# Editing a minibinder against a DUF6593 domain

The surface this binder covers is a patch of β-strands and the loops around them, on a DUF6593 domain-containing protein from Agaricomycetidae. Hydrophobic side chains lie on the strands, with charged residues at the edge and a proline-rich loop alongside.

Target sequence: MASHTYELYFTGRDDPRDGCIIMGEDTKHIFFEFETSISDYMTNAQTTISSERKPVACFEWSMGGTQLGFATIGNRHFPMSNLVMPGSSASARQFCSVDGRHFEWRSCYDDPQSYDLFTYNVRIAVFRRYPQATPVGPSHGFMQYTLVHDIPLLEALMALSLNRWIDWGQRVP

Starting binder, a 70-residue minibinder: MSAVERAEEIFRRAGADVESAVKDFRILLRYWRFKRDEDIMEFALEYFVKNYGLSSEERRELKRILEEER

The predicted pose of the binder on its target:
Amino acid sequence: MASHTYELYFTGRDDPRDGCIIMGEDTKHIFFEFETSISDYMTNAQTTISSERKPVACFEWSMGGTQLGFATIGNRHFPMSNLVMPGSSASARQFCSVDGRHFEWRSCYDDPQSYDLFTYNVRIAVFRRYPQATPVGPSHGFMQYTLVHDIPLLEALMALSLNRWIDWGQRVP
Amino acid sequence: MSAVERAEEIFRRAGADVESAVKDFRILLRYWRFKRDEDIMEFALEYFVKNYGLSSEERRELKRILEEER
């Protein structure tokens, strides 16, 4: 396969935890949904991440405002903070994929609602906050990447969602 | 005929920019196959009417194509 840039549209609600739908327009079957619900106990919110309508991961949010909670991917259960560890600068947060590789989302200086994904000093993907109309509703952003870097897409999207929520989750409309 | 081929014929009859309309329709069809959200279907039909100049009849034809997809 020749090097090709793939694009994901971030549609649905402009809320990285609830109602966000992430889909590609290429032949790859990429269709992620982030949906947040409150448990019957009314103490913890839970975000379910689905791929092609099948649950593949979740966030279990803690009651405390300073603690995030736990993430589950398959049989892995770990603190959400592992997806947003301190990075190379105050504007960057890193995560380690299940295969041991390190990645870092860096917010963009010129557009702090946009992010670049790095491995060491190489930019391997971009997320851009960019409103556009689509036939399935407004898109609030897009992500571009290539297959050359074998990005762990689910983990990268979960980390991006947490970075966005931490930075902008309490924004006034 | 495939759903895409049927939609293409509608766009040609409407005098639309067929290449752009088909690209948009592939996005809609992919979404629809994973998530059959009636509110999104209605939004999409209005999107095609507005951006590609579909008549009321062409809108109904496009809706029928989507309803027949599983």

The binder's helix 2 lays Y31 on the target's I21, M23, F31 and V136. Helices 2 and 3 together surround target P135, part of the loop from A133 to P138.

All structures here, and all verdicts on whether binding rises, falls or holds, are computed rather than measured. Each mutant is built on the current lead, initially the starting design.

## 1. F43->Y

The F43->Y mutant is predicted to associate with the target more readily than the starting design. In helix 3, F43 lies along target P135, V136 and G137, whereas tyrosine sits further along, on G137 and P138. Binder I27 also picks up target V136. This resettling may help, though the contacts give no specific role to the new hydroxyl. The edit is carried forward.

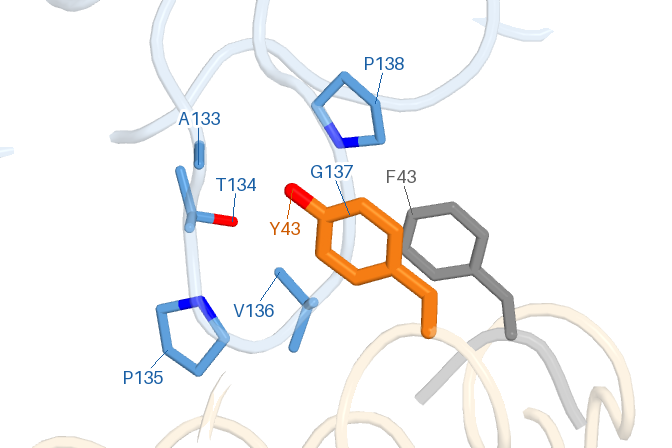
Binder F43->Y beside target A133 to P138, with the old side chain gray, the new one orange and target residues blue. Each close-up shows one of several predicted models, with close polar atoms joined by dashes; the discussion ignores those that don't recur across predictions.

## 2. Y47->W

Set against the current lead, Y47->W gives inferior predicted binding. Tryptophan covers target A133, T134 and P135 from helix 3, as tyrosine does, but binder I27 loses target P135 and V136. The larger ring may disturb the packing around the loop, and Y47 stays.

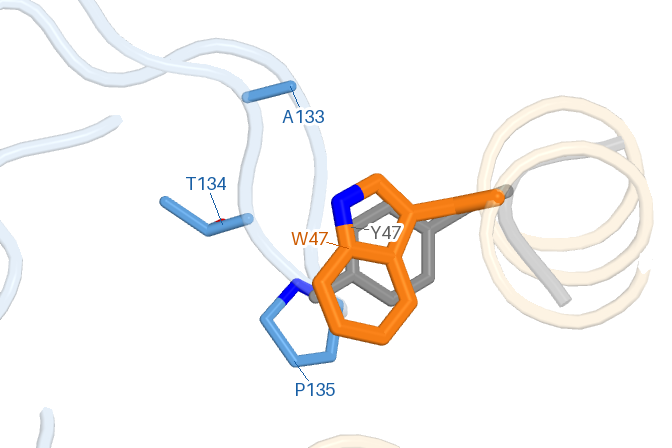
Binder Y47->W with target A133, T134 and P135.

## 3. F34->V

F34->V makes predicted binding stronger. Both side chains reach from helix 2 to target F31, E52 and R53, and binder Y43 now also meets target P135. A compact residue perhaps fits this partly charged edge more easily than a phenyl ring. V34 joins Y43 in the current lead.

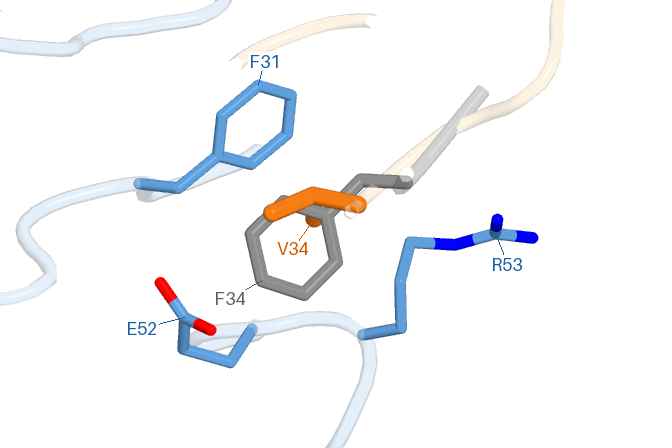
Binder F34->V with target F31, E52 and R53.

## 4. I40->T

The I40->T mutant is expected to associate about as readily as the current lead. Threonine keeps isoleucine's contact from helix 3 to target V136, presumably because its methyl group is enough. The edit is not kept.

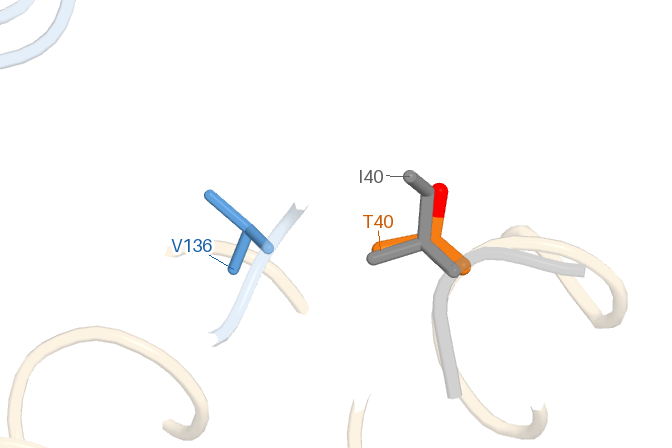
Binder I40->T with target V136.

## 5. K35->M

Compared with the current lead, K35->M is essentially indistinguishable in modelled binding. Methionine at this binder loop position still rests on target F31 and R53 but gives up the salt bridge to target E33. Elsewhere, binder R26 pairs with target D26, while binder I27 and Y43 lose target V136 and P138, respectively. Either the original bridge matters little or these changes offset each other. K35 stays.

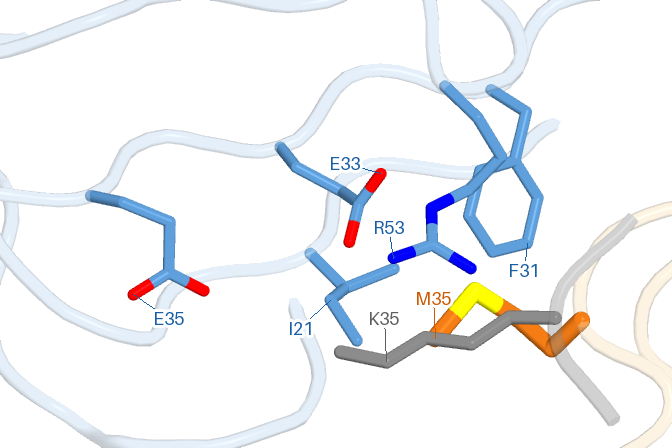
Binder K35->M with target I21, F31, E33, E35 and R53.

## 6. R64->E

R64->E makes no real difference to computed binding. Neither side chain has a lasting contact with the target from helix 4, which probably explains why reversing the charge is tolerated. The current lead is unchanged.

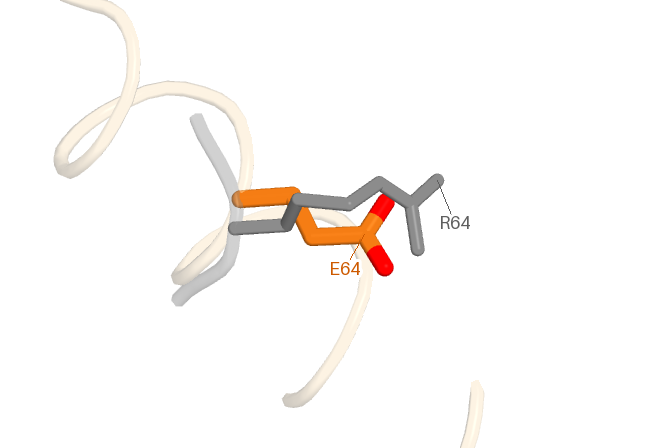
Binder R64->E, with no target residue near enough to draw.

## 7. F48->W

The F48->W mutant is predicted to associate less readily than the current lead. F48 in helix 3 sits against target P135, but tryptophan holds no consistent contact with the target. The indole may be too bulky for that space, and F48 stays.

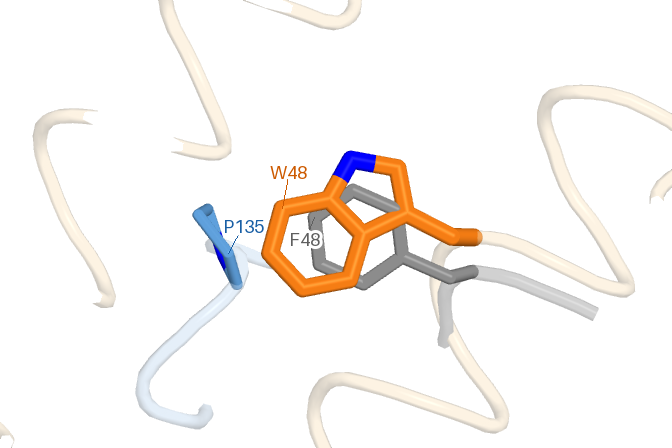
Binder F48->W with target P135.

## 8. Y43->F

With Y43->F set against the current lead, predicted binding is about equal. Phenylalanine keeps target P135, V136 and G137 but not P138, and binder K35 slips off target F31. The hydroxyl therefore looks dispensable with V34 present, which cautions against reading much chemistry into the first mutant's gain. Y43 is retained.

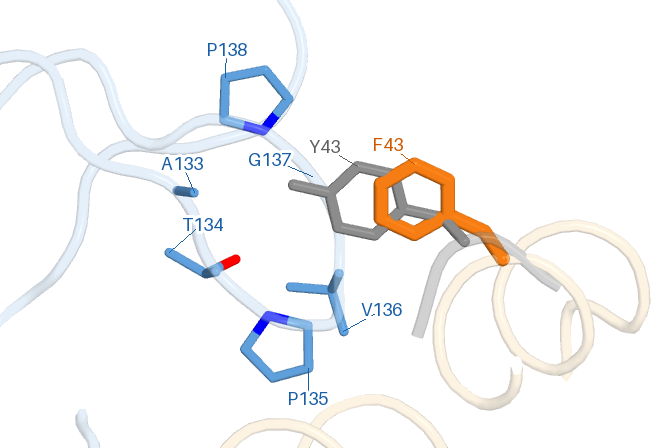
Binder Y43->F with target A133 to P138.

## 9. Y31->F

Y31->F leaves modelled binding much the same. The binder's phenylalanine meets target I21, M23, F31 and V136 just as tyrosine does, suggesting that the ring does the work on this hydrophobic patch. The current lead keeps Y31.

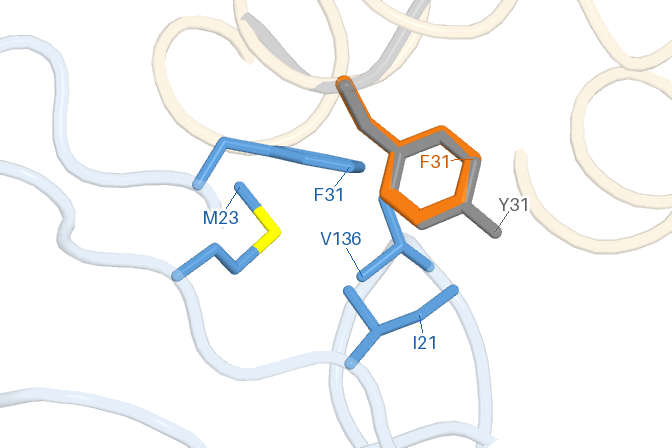
Binder Y31->F with target I21, M23, F31 and V136.

## 10. Y31->L

The Y31->L mutant is expected to associate far less readily than the current lead. Leucine still touches target M23, F31 and V136 but no longer reaches I21. Binder K35 loses target F31 and R53, and binder Y43 loses target P135, although binder R26 gains target D26. A broad aromatic ring seems necessary to fill this patch and seat its neighbours. The edit is dropped.

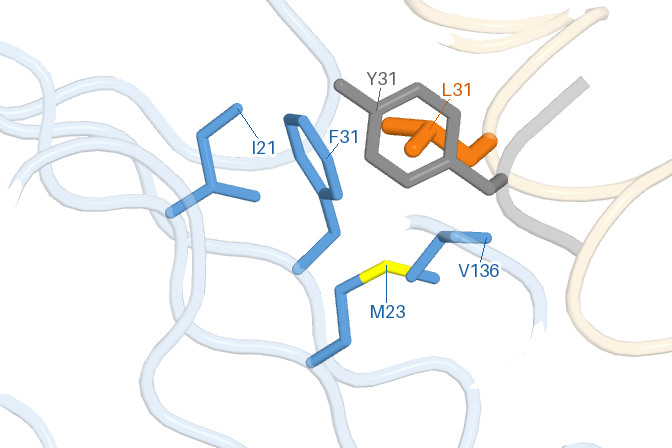
Binder Y31->L with target I21, M23, F31 and V136.

## 11. D24->I

Against the current lead, D24->I gives far inferior predicted binding. Isoleucine in helix 2 touches target P135 as aspartate does, but binder I27 loses that proline. These contacts hardly explain so large a drop, though a branched hydrophobe may suit the site poorly where an acid can face water. D24 stays.

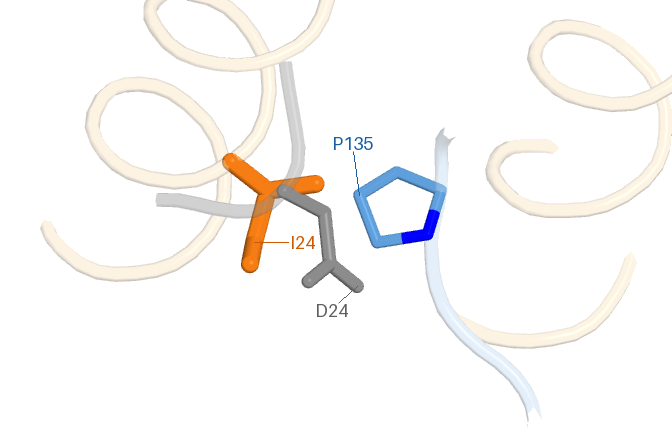
Binder D24->I with target P135.

## 12. Y47->Q

Y47->Q makes computed binding much weaker. Tyrosine spans target A133, T134 and P135, but with glutamine the binder cannot be placed reliably, so there are no new contacts to interpret. A flexible amide is probably a poor substitute for a flat ring against proline. Y47 is retained.

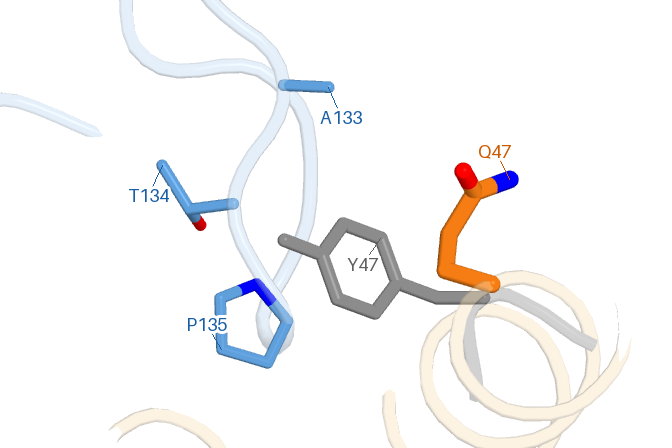
Binder Y47->Q, laid onto the earlier design's pose, with target A133, T134 and P135.

## 13. Y43->L

The Y43->L mutant is predicted to associate about as readily as the current lead. Tyrosine runs along target P135 to P138, whereas leucine only grazes P135. Binder A44 gains that proline, and binder I27 loses target V136. The broad contact at position 43 appears to be optional, but the edit is not adopted.

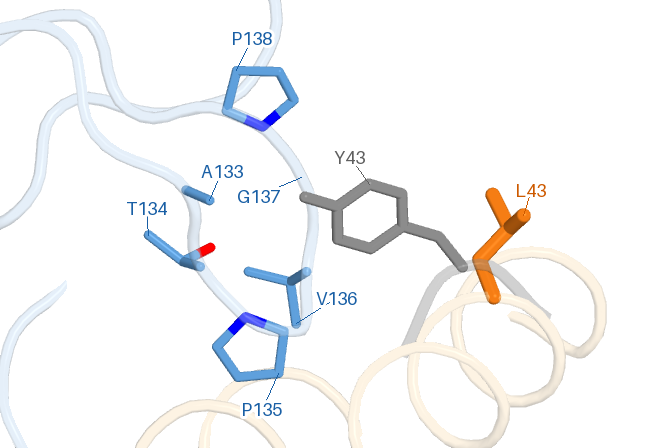
Binder Y43->L with target A133 to P138.

## 14. D24->E

Beside the current lead, D24->E shows comparable modelled binding. Glutamate keeps both the negative charge and the contact with target P135. Taken with the isoleucine result, this suggests that polarity or charge matters more here than exact length. D24 stays.

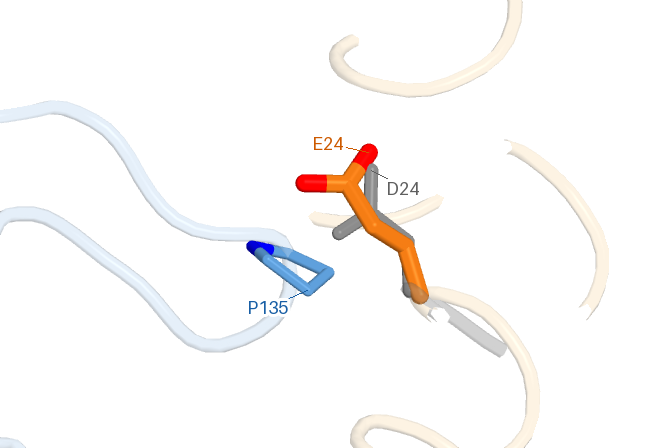
Binder D24->E with target P135.

## 15. K23->R

K23->R has no appreciable effect on predicted binding. Both basic side chains merely brush target E25 from helix 2, so the swap probably has little to act on. It is not kept.

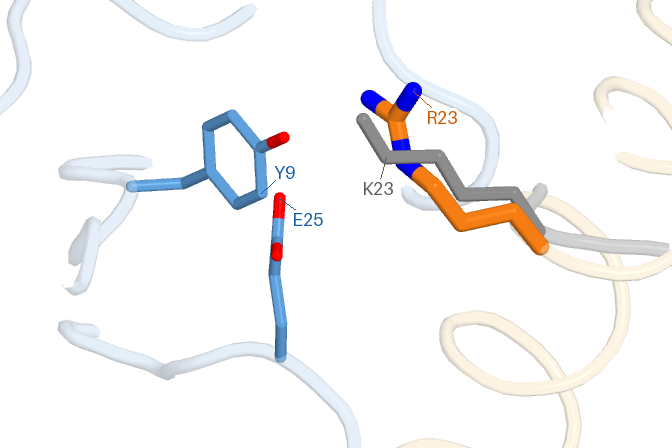
Binder K23->R with target Y9 and E25.

## 16. L28->M

The L28->M mutant is expected to associate much as the current lead does. Either side chain makes only glancing contact from helix 2 with target P135 and V136, and binder Y43 lets go of target P138. Similar hydrophobes seem interchangeable here, and L28 stays.

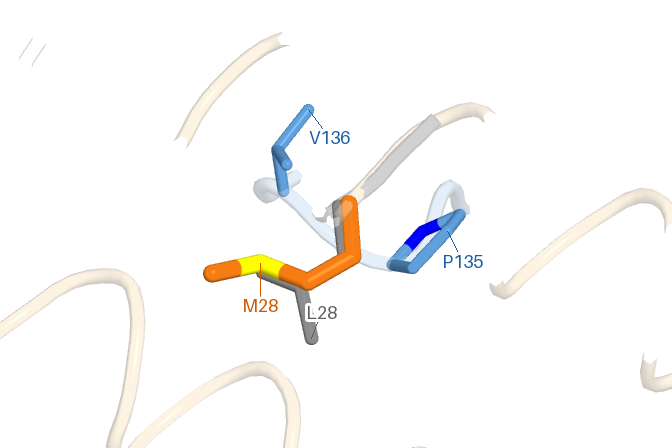
Binder L28->M with target P135 and V136.

## 17. V34->T

Set against the current lead, V34->T is on a par in computed binding. Threonine has nearly valine's shape and keeps target F31, E52 and R53, so size seems to matter more than polarity at this edge. V34 is retained.

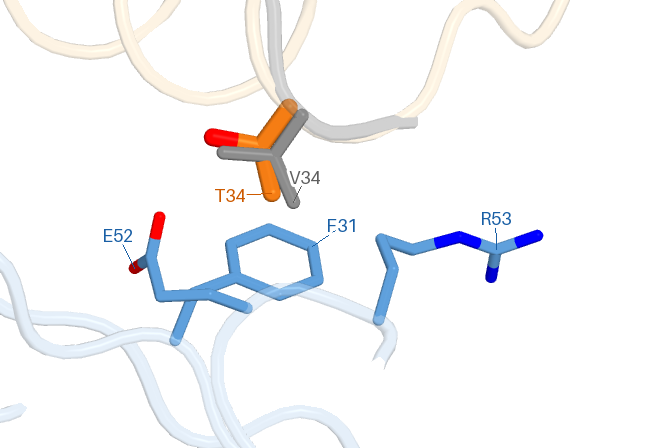
Binder V34->T with target F31, E52 and R53.

## What this target wants from a binder

The best design carries F43->Y + F34->V. Its predicted binding is far better than that of the start, and its interface is modelled with confidence.

Final binder: MSAVERAEEIFRRAGADVESAVKDFRILLRYWRVKRDEDIMEYALEYFVKNYGLSSEERRELKRILEEER

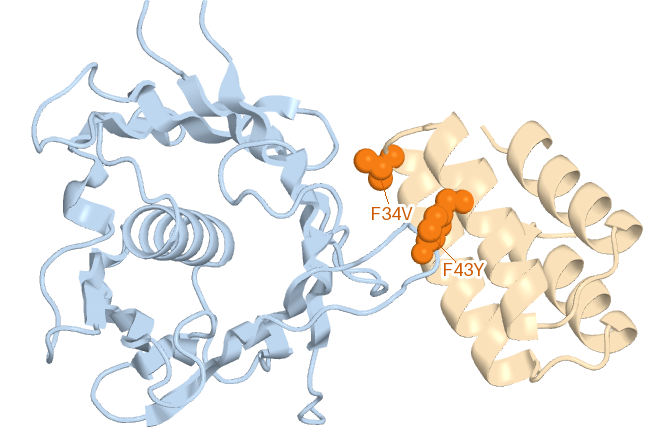
The whole final complex, with the target pale blue, the binder pale orange and side chains that differ from the start as orange spheres.

The predictions favor an aromatic ring, tyrosine or phenylalanine, at binder position 31, over target I21, M23, F31 and V136. Around target P135 they favor tyrosine at binder position 47, phenylalanine at 48, and aspartate or glutamate at 24. Beside target F31, E52 and R53, binder position 34 does best with a compact valine or threonine.

The tested substitutions at binder positions 23, 28, 35, 40 and 64 are tolerated, as are phenylalanine and leucine at 43 once V34 is present. Binder I27 contacts the target loop and binder R30 hydrogen-bonds to target H29 in the final model, but neither is varied, so their requirements are unknown.

The predictions argue against tryptophan at binder positions 47 and 48, and most strongly against leucine at 31, glutamine at 47 and isoleucine at 24.